The binder, an antibody Fv, covers a patch of strands and adjoining loops on a PilZ domain-containing protein from Acidobacteriota. Structures and binding changes here are computed, not measured.

Target: MEEPSVQNRRHPRYLADLEVIIYRQEDAIRAHIAQISRGGCLIFPPLPDPAASQLKMSFRLGEDLPYTNCKGEVAYSINDRGTGVVFTEISRYNQDLITDYFERRLAAQKQPGA

Starting design: VH: QVQLQQSGAELVRPGTSVKISCKASGYSLDLLVIGWVKQRPGHGLEWIGDIAPGFNETNYNEKFKGKATLTADTSSSTAYMQLSSLTSEDSAVYFCATRRDNTAYWGQGTTLTVSS VL: DIQMTQSSSSFSVSLGDRTTITCKASEDIKPYLAWFQQKPGNAPRLLISGRSTLHTGVPSRFSGSGSGKDYTLSITSLQTEDVATYYCQQRNTRPLTFGGGTKLEIK

Structure prediction before any mutation:
């Protein structure tokens, strides 16, 4: 698992396995977030036909947590890497929730037996 | 499996307003985008607009701005379309629809007749 | 607005024959085209989306093709239940415009 402190000078990236709902051209499709930061996410497998630049997204960090609704733009889509998305409209609160959630999980993984 | 149930047929007089409902079940309305479509006899299909309640967004075909107003009530899982200042040209069947995972779900249609 | 043109308003076709229905967009709509089937008294039914993907429950005799501005819906081995009106819809840019429809009739 990639530690965010190693990569976190501005926007640490966390390994994730989150279901995300992608709304584009009024079609809502299910996809998976493989990496996430407060500034964006990586979707893998890549989205089909990523021609539209702006996406609406709904995901939740845990099953008991509310959905985060945000918007992003496709920065790239490469078959063997996935679709990279930069968040363009996401509340500061939801950005802080991403950081807090994954930092707590990383801290828990470093304290086995707790 | 999403199901959309629309309100029943309406017979109304010109100059009045009507509100058509579209109740969603099987999925949270907050996670849907509800589109509205008009079909006049012999005229095919026209897209009126859509509403994304989870994003507090509504989009209108310019042709229907001022005519149609789209709202949603997530507590009752119901989307609404209000049509105002009705004329005989508003007589049509109106559908709500949503798409999810390459599947389309349509309401059964609501027939509106505007008669003097 | 992107105009969608279905040049034929109706076709007469024999049972068992192959037929195609065409749809032309006024602008490049990329793969964001859908085909709908509608029978009288019913809501439209989605047949094909984007990359020629059949929706669940749609018979394999239906297929879609095209790119850019020009798209086709093909029906092989036409059956009686395929008598309907067929609409294309572009979903690239709002307003999400429909073609005028093509009614399929039996000879």

Numbering runs sequentially along each chain. H: and L: mark the binder's heavy and light chains, and unprefixed residues are the target's.

## Mutant 1: H:50

Glutamate goes in place of H:Asp50, which lies against the like-charged Glu26. The model predicts essentially unaltered binding. The glutamate finds no steady partner, suggesting that the original contact contributes little. The starting design remains the running best.

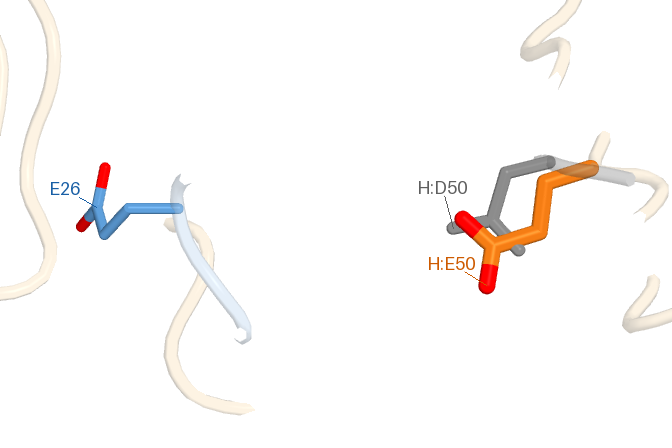
Glutamate in place of H:Asp50 near Glu26, with the old side chain gray, the new one orange and target residues blue. Only one of the repeated predictions is pictured each time, with dashes for its possible hydrogen bonds; the description keeps to bonds found in a majority of the models.

## Mutant 2: H:54

Lysine goes in place of H:Gly54, whose backbone hydrogen-bonds to Asn69. Predicted binding drops sharply. The complex cannot be modelled reliably, perhaps because a long, charged side chain does not fit so near the target.

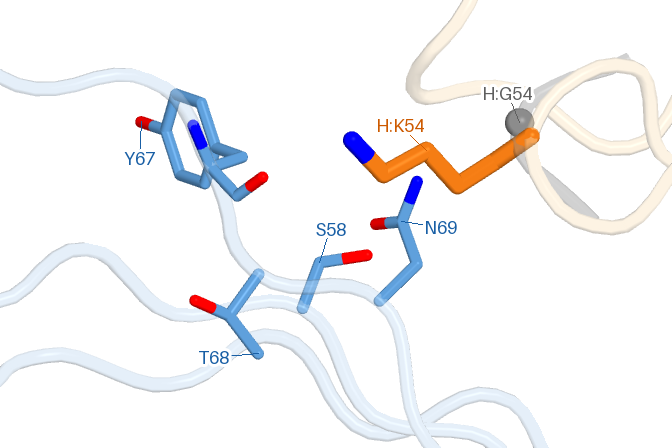
Lysine in place of H:Gly54, overlaid on the earlier pose beside Tyr67 and Asn69.

## Mutant 3: H:31

Glutamine goes in place of H:Leu31, which rests on Ile21 and Tyr67 and hydrogen-bonds to Tyr23 through its backbone. The mutant likely ranks far below the running best. No dependable pose emerges; a polar amide probably suits this hydrophobic patch poorly.

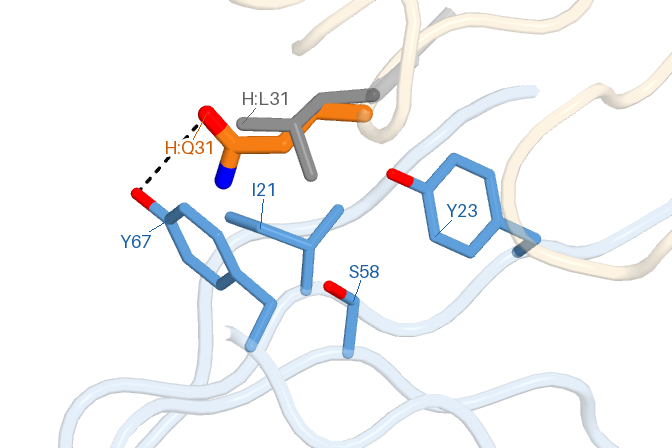
Glutamine in place of H:Leu31, with Ile21, Tyr23 and Tyr67.

## Mutant 4: L:91

Leucine goes in place of L:Arg91, which grazes Gln25, Glu26 and Asp27. Modelled binding is about the same. Leucine only brushes Gln25, so arginine's charge seems dispensable despite the nearby acids. The running best stands.

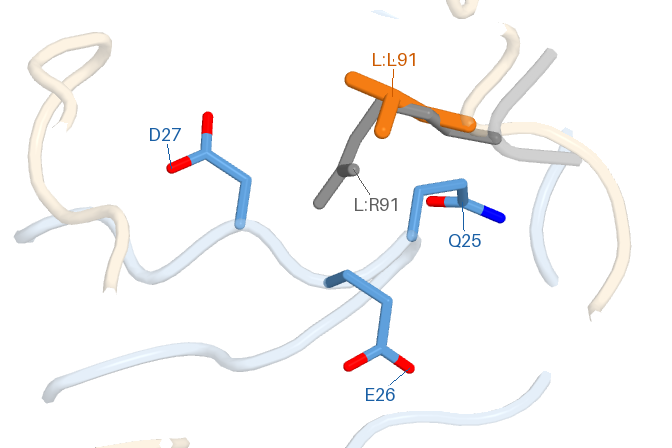
Leucine in place of L:Arg91, with Gln25, Glu26 and Asp27.

## Mutant 5: H:55, H:101 and H:102

Glutamine goes in place of H:Phe55, tryptophan in place of H:Asp101, and tyrosine in place of H:Asn102. The phenylalanine nestles among Tyr23, Lys56, Met57, Asn69 and Cys70. The aspartate bonds to the backbone of Ala28 and Arg30 and salt-bridges Arg30, while the asparagine skims Asp27.

Computed binding falls steeply, leaving no trustworthy pose. Losing the aromatic packing or the salt bridge could each explain this.

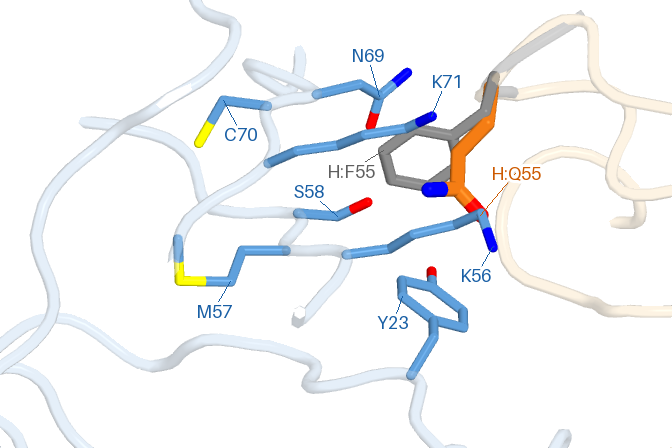
Glutamine in place of H:Phe55, overlaid on the earlier pose among Tyr23, Lys56 and Asn69.

## Mutant 6: H:55

Tyrosine alone goes in place of H:Phe55, the ring lying against Tyr23 and Met57. This binder likely ranks far below the running best. Its placement is uncertain, and since only a hydroxyl is added, the site may lack room or a partner for that group.

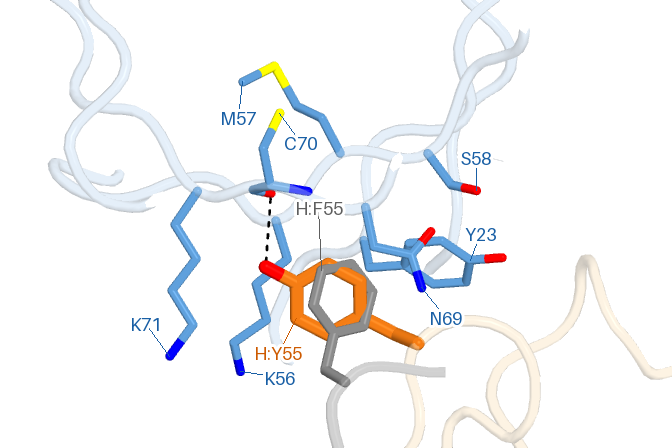
Tyrosine in place of H:Phe55, with Tyr23, Lys56, Met57 and Cys70.

## Mutant 7: H:55

Leucine goes in place of H:Phe55, in the same niche by Tyr23. The model predicts severely impaired binding and settles on no pose. Hydrophobicity alone seems insufficient: the site probably needs phenylalanine's size and flat shape.

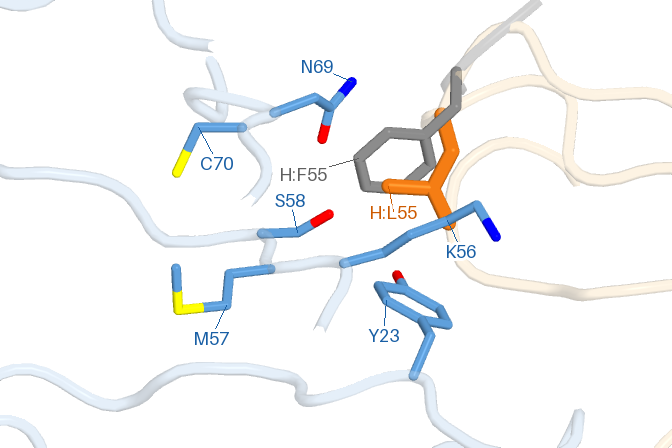
Leucine in place of H:Phe55, overlaid on the earlier pose among Tyr23, Met57 and Asn69.

## Mutant 8: H:99

Glycine goes in place of H:Arg99, which lies along Asp27, salt-bridges it and pairs backbones with Ala28. Predicted binding decreases. Glycine only grazes Glu26, Asp27 and Ala28, and H:Leu31 leaves Ile21. Lost charge pairing and a floppier loop are both plausible causes.

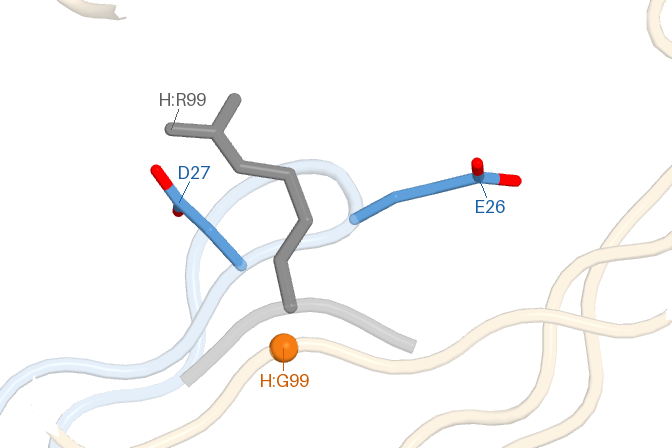
Glycine in place of H:Arg99, with Glu26 and Asp27.

## Mutant 9: H:30, H:102 and L:91

Serine goes in place of H:Asp30, glycine in place of H:Asn102, and threonine in place of L:Arg91. The aspartate has no steady contact, the asparagine skims Asp27, and the arginine grazes Gln25 through Asp27.

The mutant likely ranks above the running best and takes its place. Serine brushes Tyr23, threonine rests on Glu26, and the backbones of H:Gly102 and H:Asp101 both gain hydrogen bonds to Asp27. Smaller side chains may let the loops settle closer, though no single mutation can be credited.

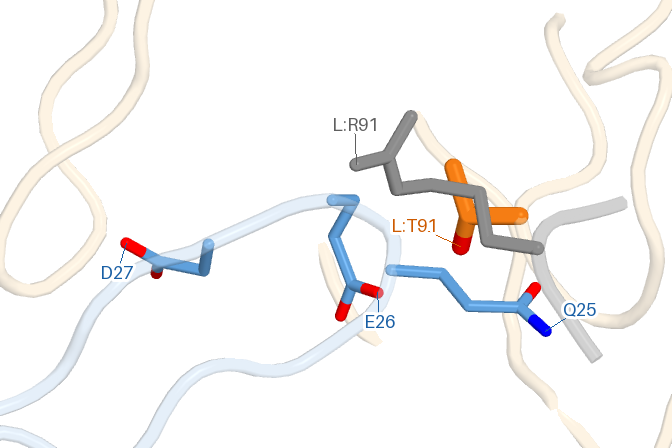
Threonine in place of L:Arg91, with Gln25, Glu26 and Asp27.

## Mutant 10: H:31, L:92 and L:94

Glycine goes in place of H:Leu31, aspartate in place of L:Asn92, and histidine in place of L:Arg94. The leucine contacts Ile21, Tyr23 and Tyr67, the asparagine now just brushes Gln25, and the arginine has no steady partner.

Modelled binding is badly impaired, with no reliable pose. Losing leucine's packing is a reasonable suspect given mutant 3, but the light-chain mutations may contribute.

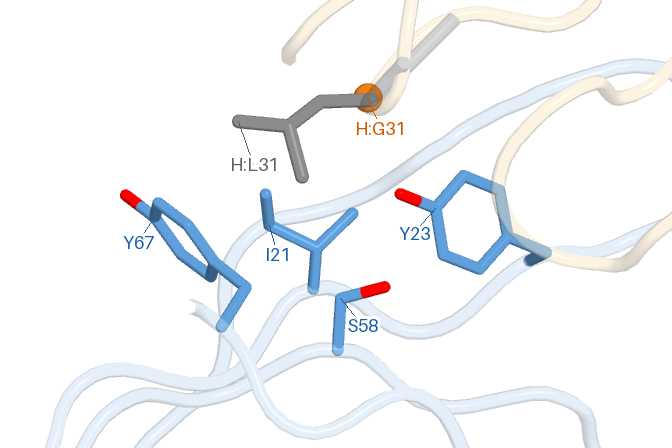
Glycine in place of H:Leu31, overlaid on the earlier pose beside Ile21, Tyr23 and Tyr67.

## Mutant 11: H:30, H:33 and H:99

Isoleucine goes in place of H:Ser30, phenylalanine in place of H:Val33, and asparagine in place of H:Arg99. Serine brushes Tyr23 and valine sits against it; arginine contacts Glu26 and Ala28 and salt-bridges Asp27.

Predicted binding decreases. Isoleucine grazes Tyr23 and Asn69, phenylalanine meets Tyr23 and Lys56, and asparagine bonds to the backbone of Glu26 and Ala28. The salt bridge disappears and H:Leu31 leaves Ile21, as in mutant 8, although added bulk could also be responsible.

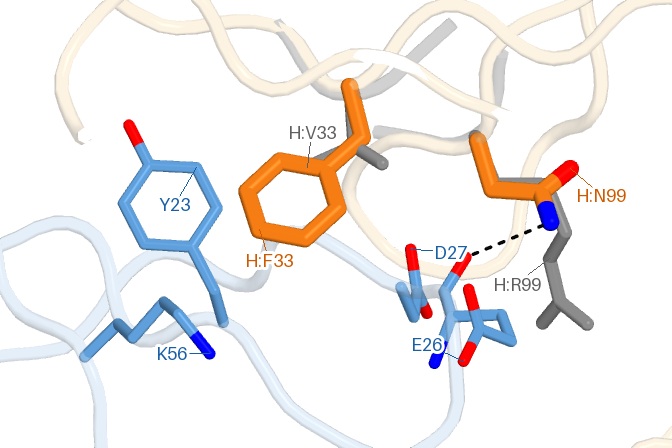
Asparagine in place of H:Arg99 and phenylalanine in place of H:Val33, with Tyr23, Glu26, Asp27 and Lys56.

## Mutant 12: H:57

Aspartate goes in place of H:Glu57, which salt-bridges Lys56 and Lys71. The binder likely ranks above the running best, so this mutation is carried forward. Aspartate gives up Lys71 but lies against Lys56 and keeps that bridge. H:Val33, H:Trp47 and H:Asp50 gain contacts with Glu26, while H:Leu31 leaves Ile21. The shorter acid may draw the heavy chain into a snugger fit.

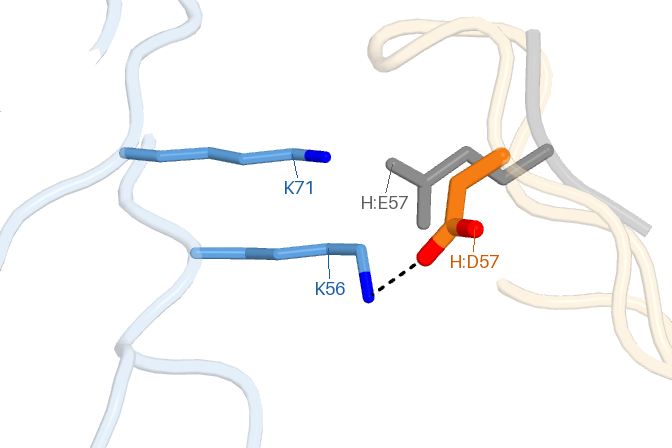
Aspartate in place of H:Glu57, with Lys56 and Lys71.

## Mutant 13: H:27, H:30 and L:32

Methionine goes in place of H:Tyr27, aspartate in place of H:Ser30, and leucine in place of L:Tyr32. The heavy-chain tyrosine skims Ile21, the serine's backbone now bonds to Asn69, and the light-chain tyrosine packs and hydrogen-bonds with Arg24 and Asp49.

The model predicts impaired binding. Methionine and leucine make no steady contact, and aspartate merely grazes Asn69. Losing L:Tyr32's ring and hydroxyl is a plausible cause, though not isolated here.

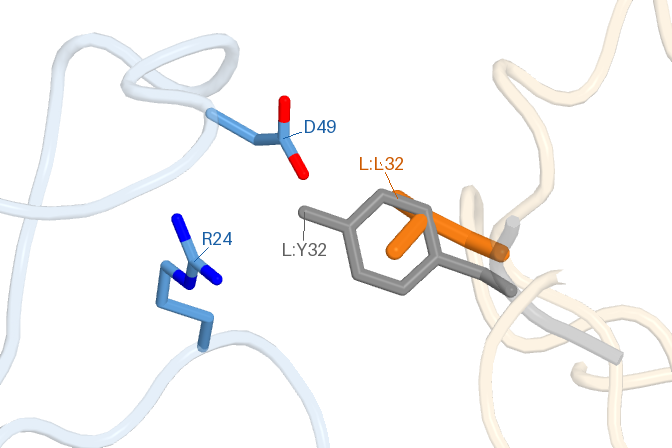
Leucine in place of L:Tyr32, with Arg24 and Asp49.

## Mutant 14: H:33

Lysine goes in place of H:Val33, which sits against Tyr23 and Glu26. Computed binding drops sharply. Lysine bonds to the backbone of Arg24 and Gln25 without salt-bridging Glu26, which loses its contacts with H:Trp47 and H:Asp50. A long, charged side chain probably disrupts the packing here.

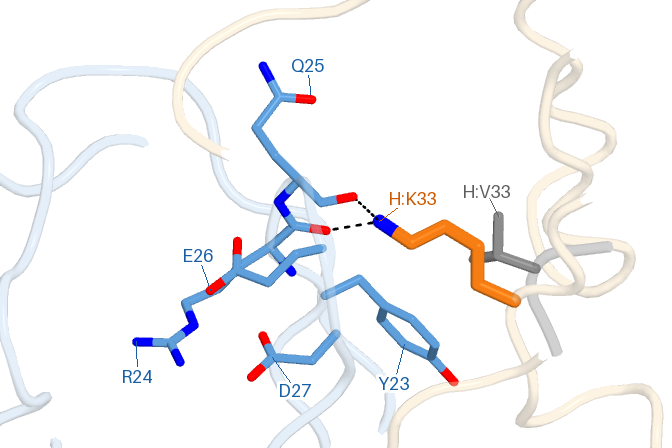
Lysine in place of H:Val33, with Tyr23 through Asp27.

## Mutant 15: H:100

Glutamate goes in place of H:Arg100, which lies near the like-charged Arg30. The mutant likely ranks far below the running best. A salt bridge to Arg30 does form, while L:Arg94 loses a hydrogen bond to Gln25's backbone. These contacts do not explain so large a drop.

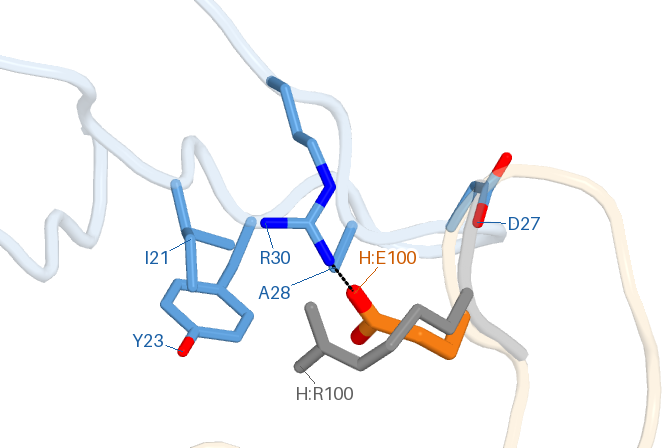
Glutamate in place of H:Arg100, with Asp27, Ala28 and Arg30.

## Mutant 16: H:31, H:54 and H:101

Isoleucine goes in place of H:Leu31, serine in place of H:Gly54, and glutamine in place of H:Asp101. The leucine contacts Tyr23 and Tyr67, the glycine bonds to Asn69, and the aspartate pairs backbones with Ala28 and salt-bridges Arg30.

Modelled binding is greatly impaired, and no convincing pose appears. Neutral glutamine cannot keep the salt bridge, but the other mutations may share the blame.

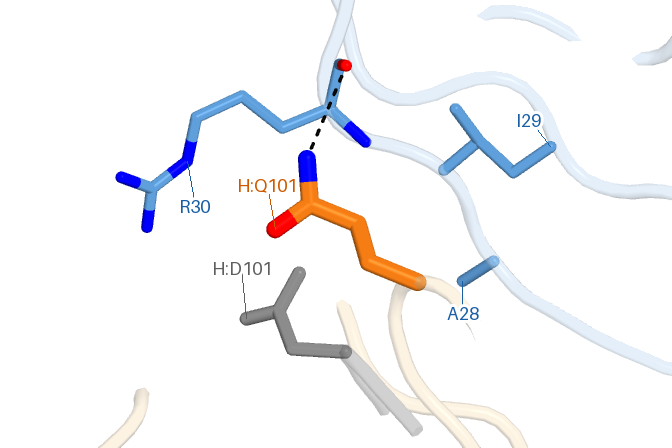
Glutamine in place of H:Asp101, with Ala28, Ile29 and Arg30.

## Mutant 17: H:54

Alanine goes in place of H:Gly54, the backbone partner of Asn69. Predicted binding increases, making this the running best. Alanine keeps the hydrogen bond and adds packing against Asn69, and H:Arg99 gains a backbone bond to Glu26. H:Leu31 and H:Val33 lose contacts with Tyr23, and L:Tyr32 a hydrogen bond to Arg24. A methyl group seems to fill a gap too small for lysine.

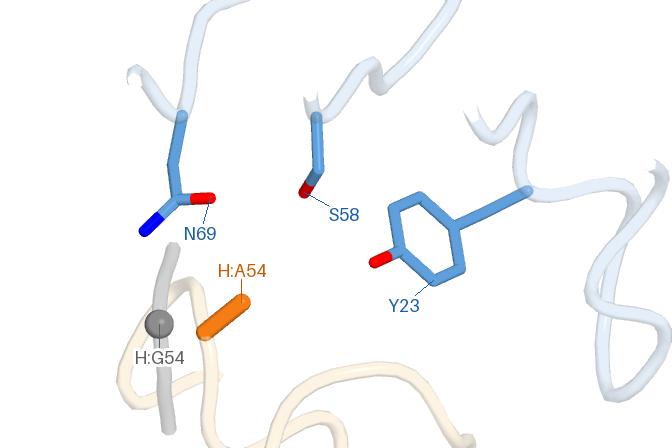
Alanine in place of H:Gly54, with Tyr23, Ser58 and Asn69.

## What the target asks of a binder

Mutant 17 is the best design overall, carrying H:Ser30, H:Ala54, H:Asp57, H:Gly102 and L:Thr91. Its interface is confidently modelled, and its predicted binding far exceeds the starting design's.

Final design: VH: QVQLQQSGAELVRPGTSVKISCKASGYSLSLLVIGWVKQRPGHGLEWIGDIAPAFNDTNYNEKFKGKATLTADTSSSTAYMQLSSLTSEDSAVYFCATRRDGTAYWGQGTTLTVSS VL: DIQMTQSSSSFSVSLGDRTTITCKASEDIKPYLAWFQQKPGNAPRLLISGRSTLHTGVPSRFSGSGSGKDYTLSITSLQTEDVATYYCQQTNTRPLTFGGGTKLEIK

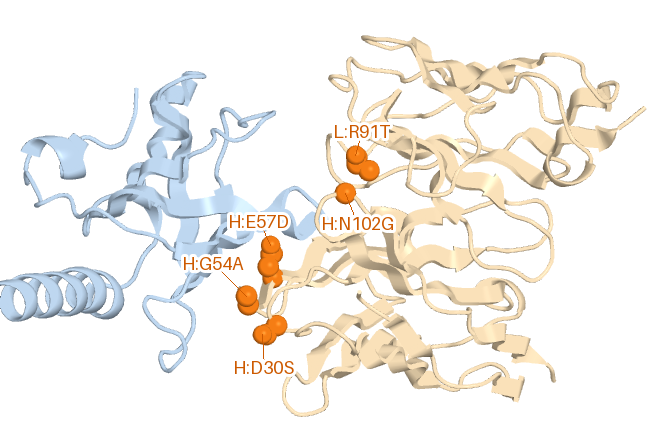
The final complex, with the target pale blue, the binder pale orange and side chains that differ from the start as orange spheres.

The predictions favor phenylalanine at H:55, in the niche around Tyr23 and Met57, flanked by alanine at H:54 against Asn69 and aspartate at H:57 against Lys56. They favor leucine at H:31 on Tyr67, compact valine at H:33 by Glu26, and arginine at both H:99 and H:100, where the loop runs along Asp27 to Arg30.

Evidence from combined mutations also supports aspartate at H:101 for Arg30, tyrosine at L:32 against Arg24 and Asp49, and small residues at H:30, H:102 and L:91.

The predictions argue against lysine at H:33 or H:54, glutamine at H:31, glycine at H:99, and even close substitutes for H:Phe55. They also caution against designing by charge alone, since glutamate at H:100 gains a salt bridge yet is predicted to bind far worse.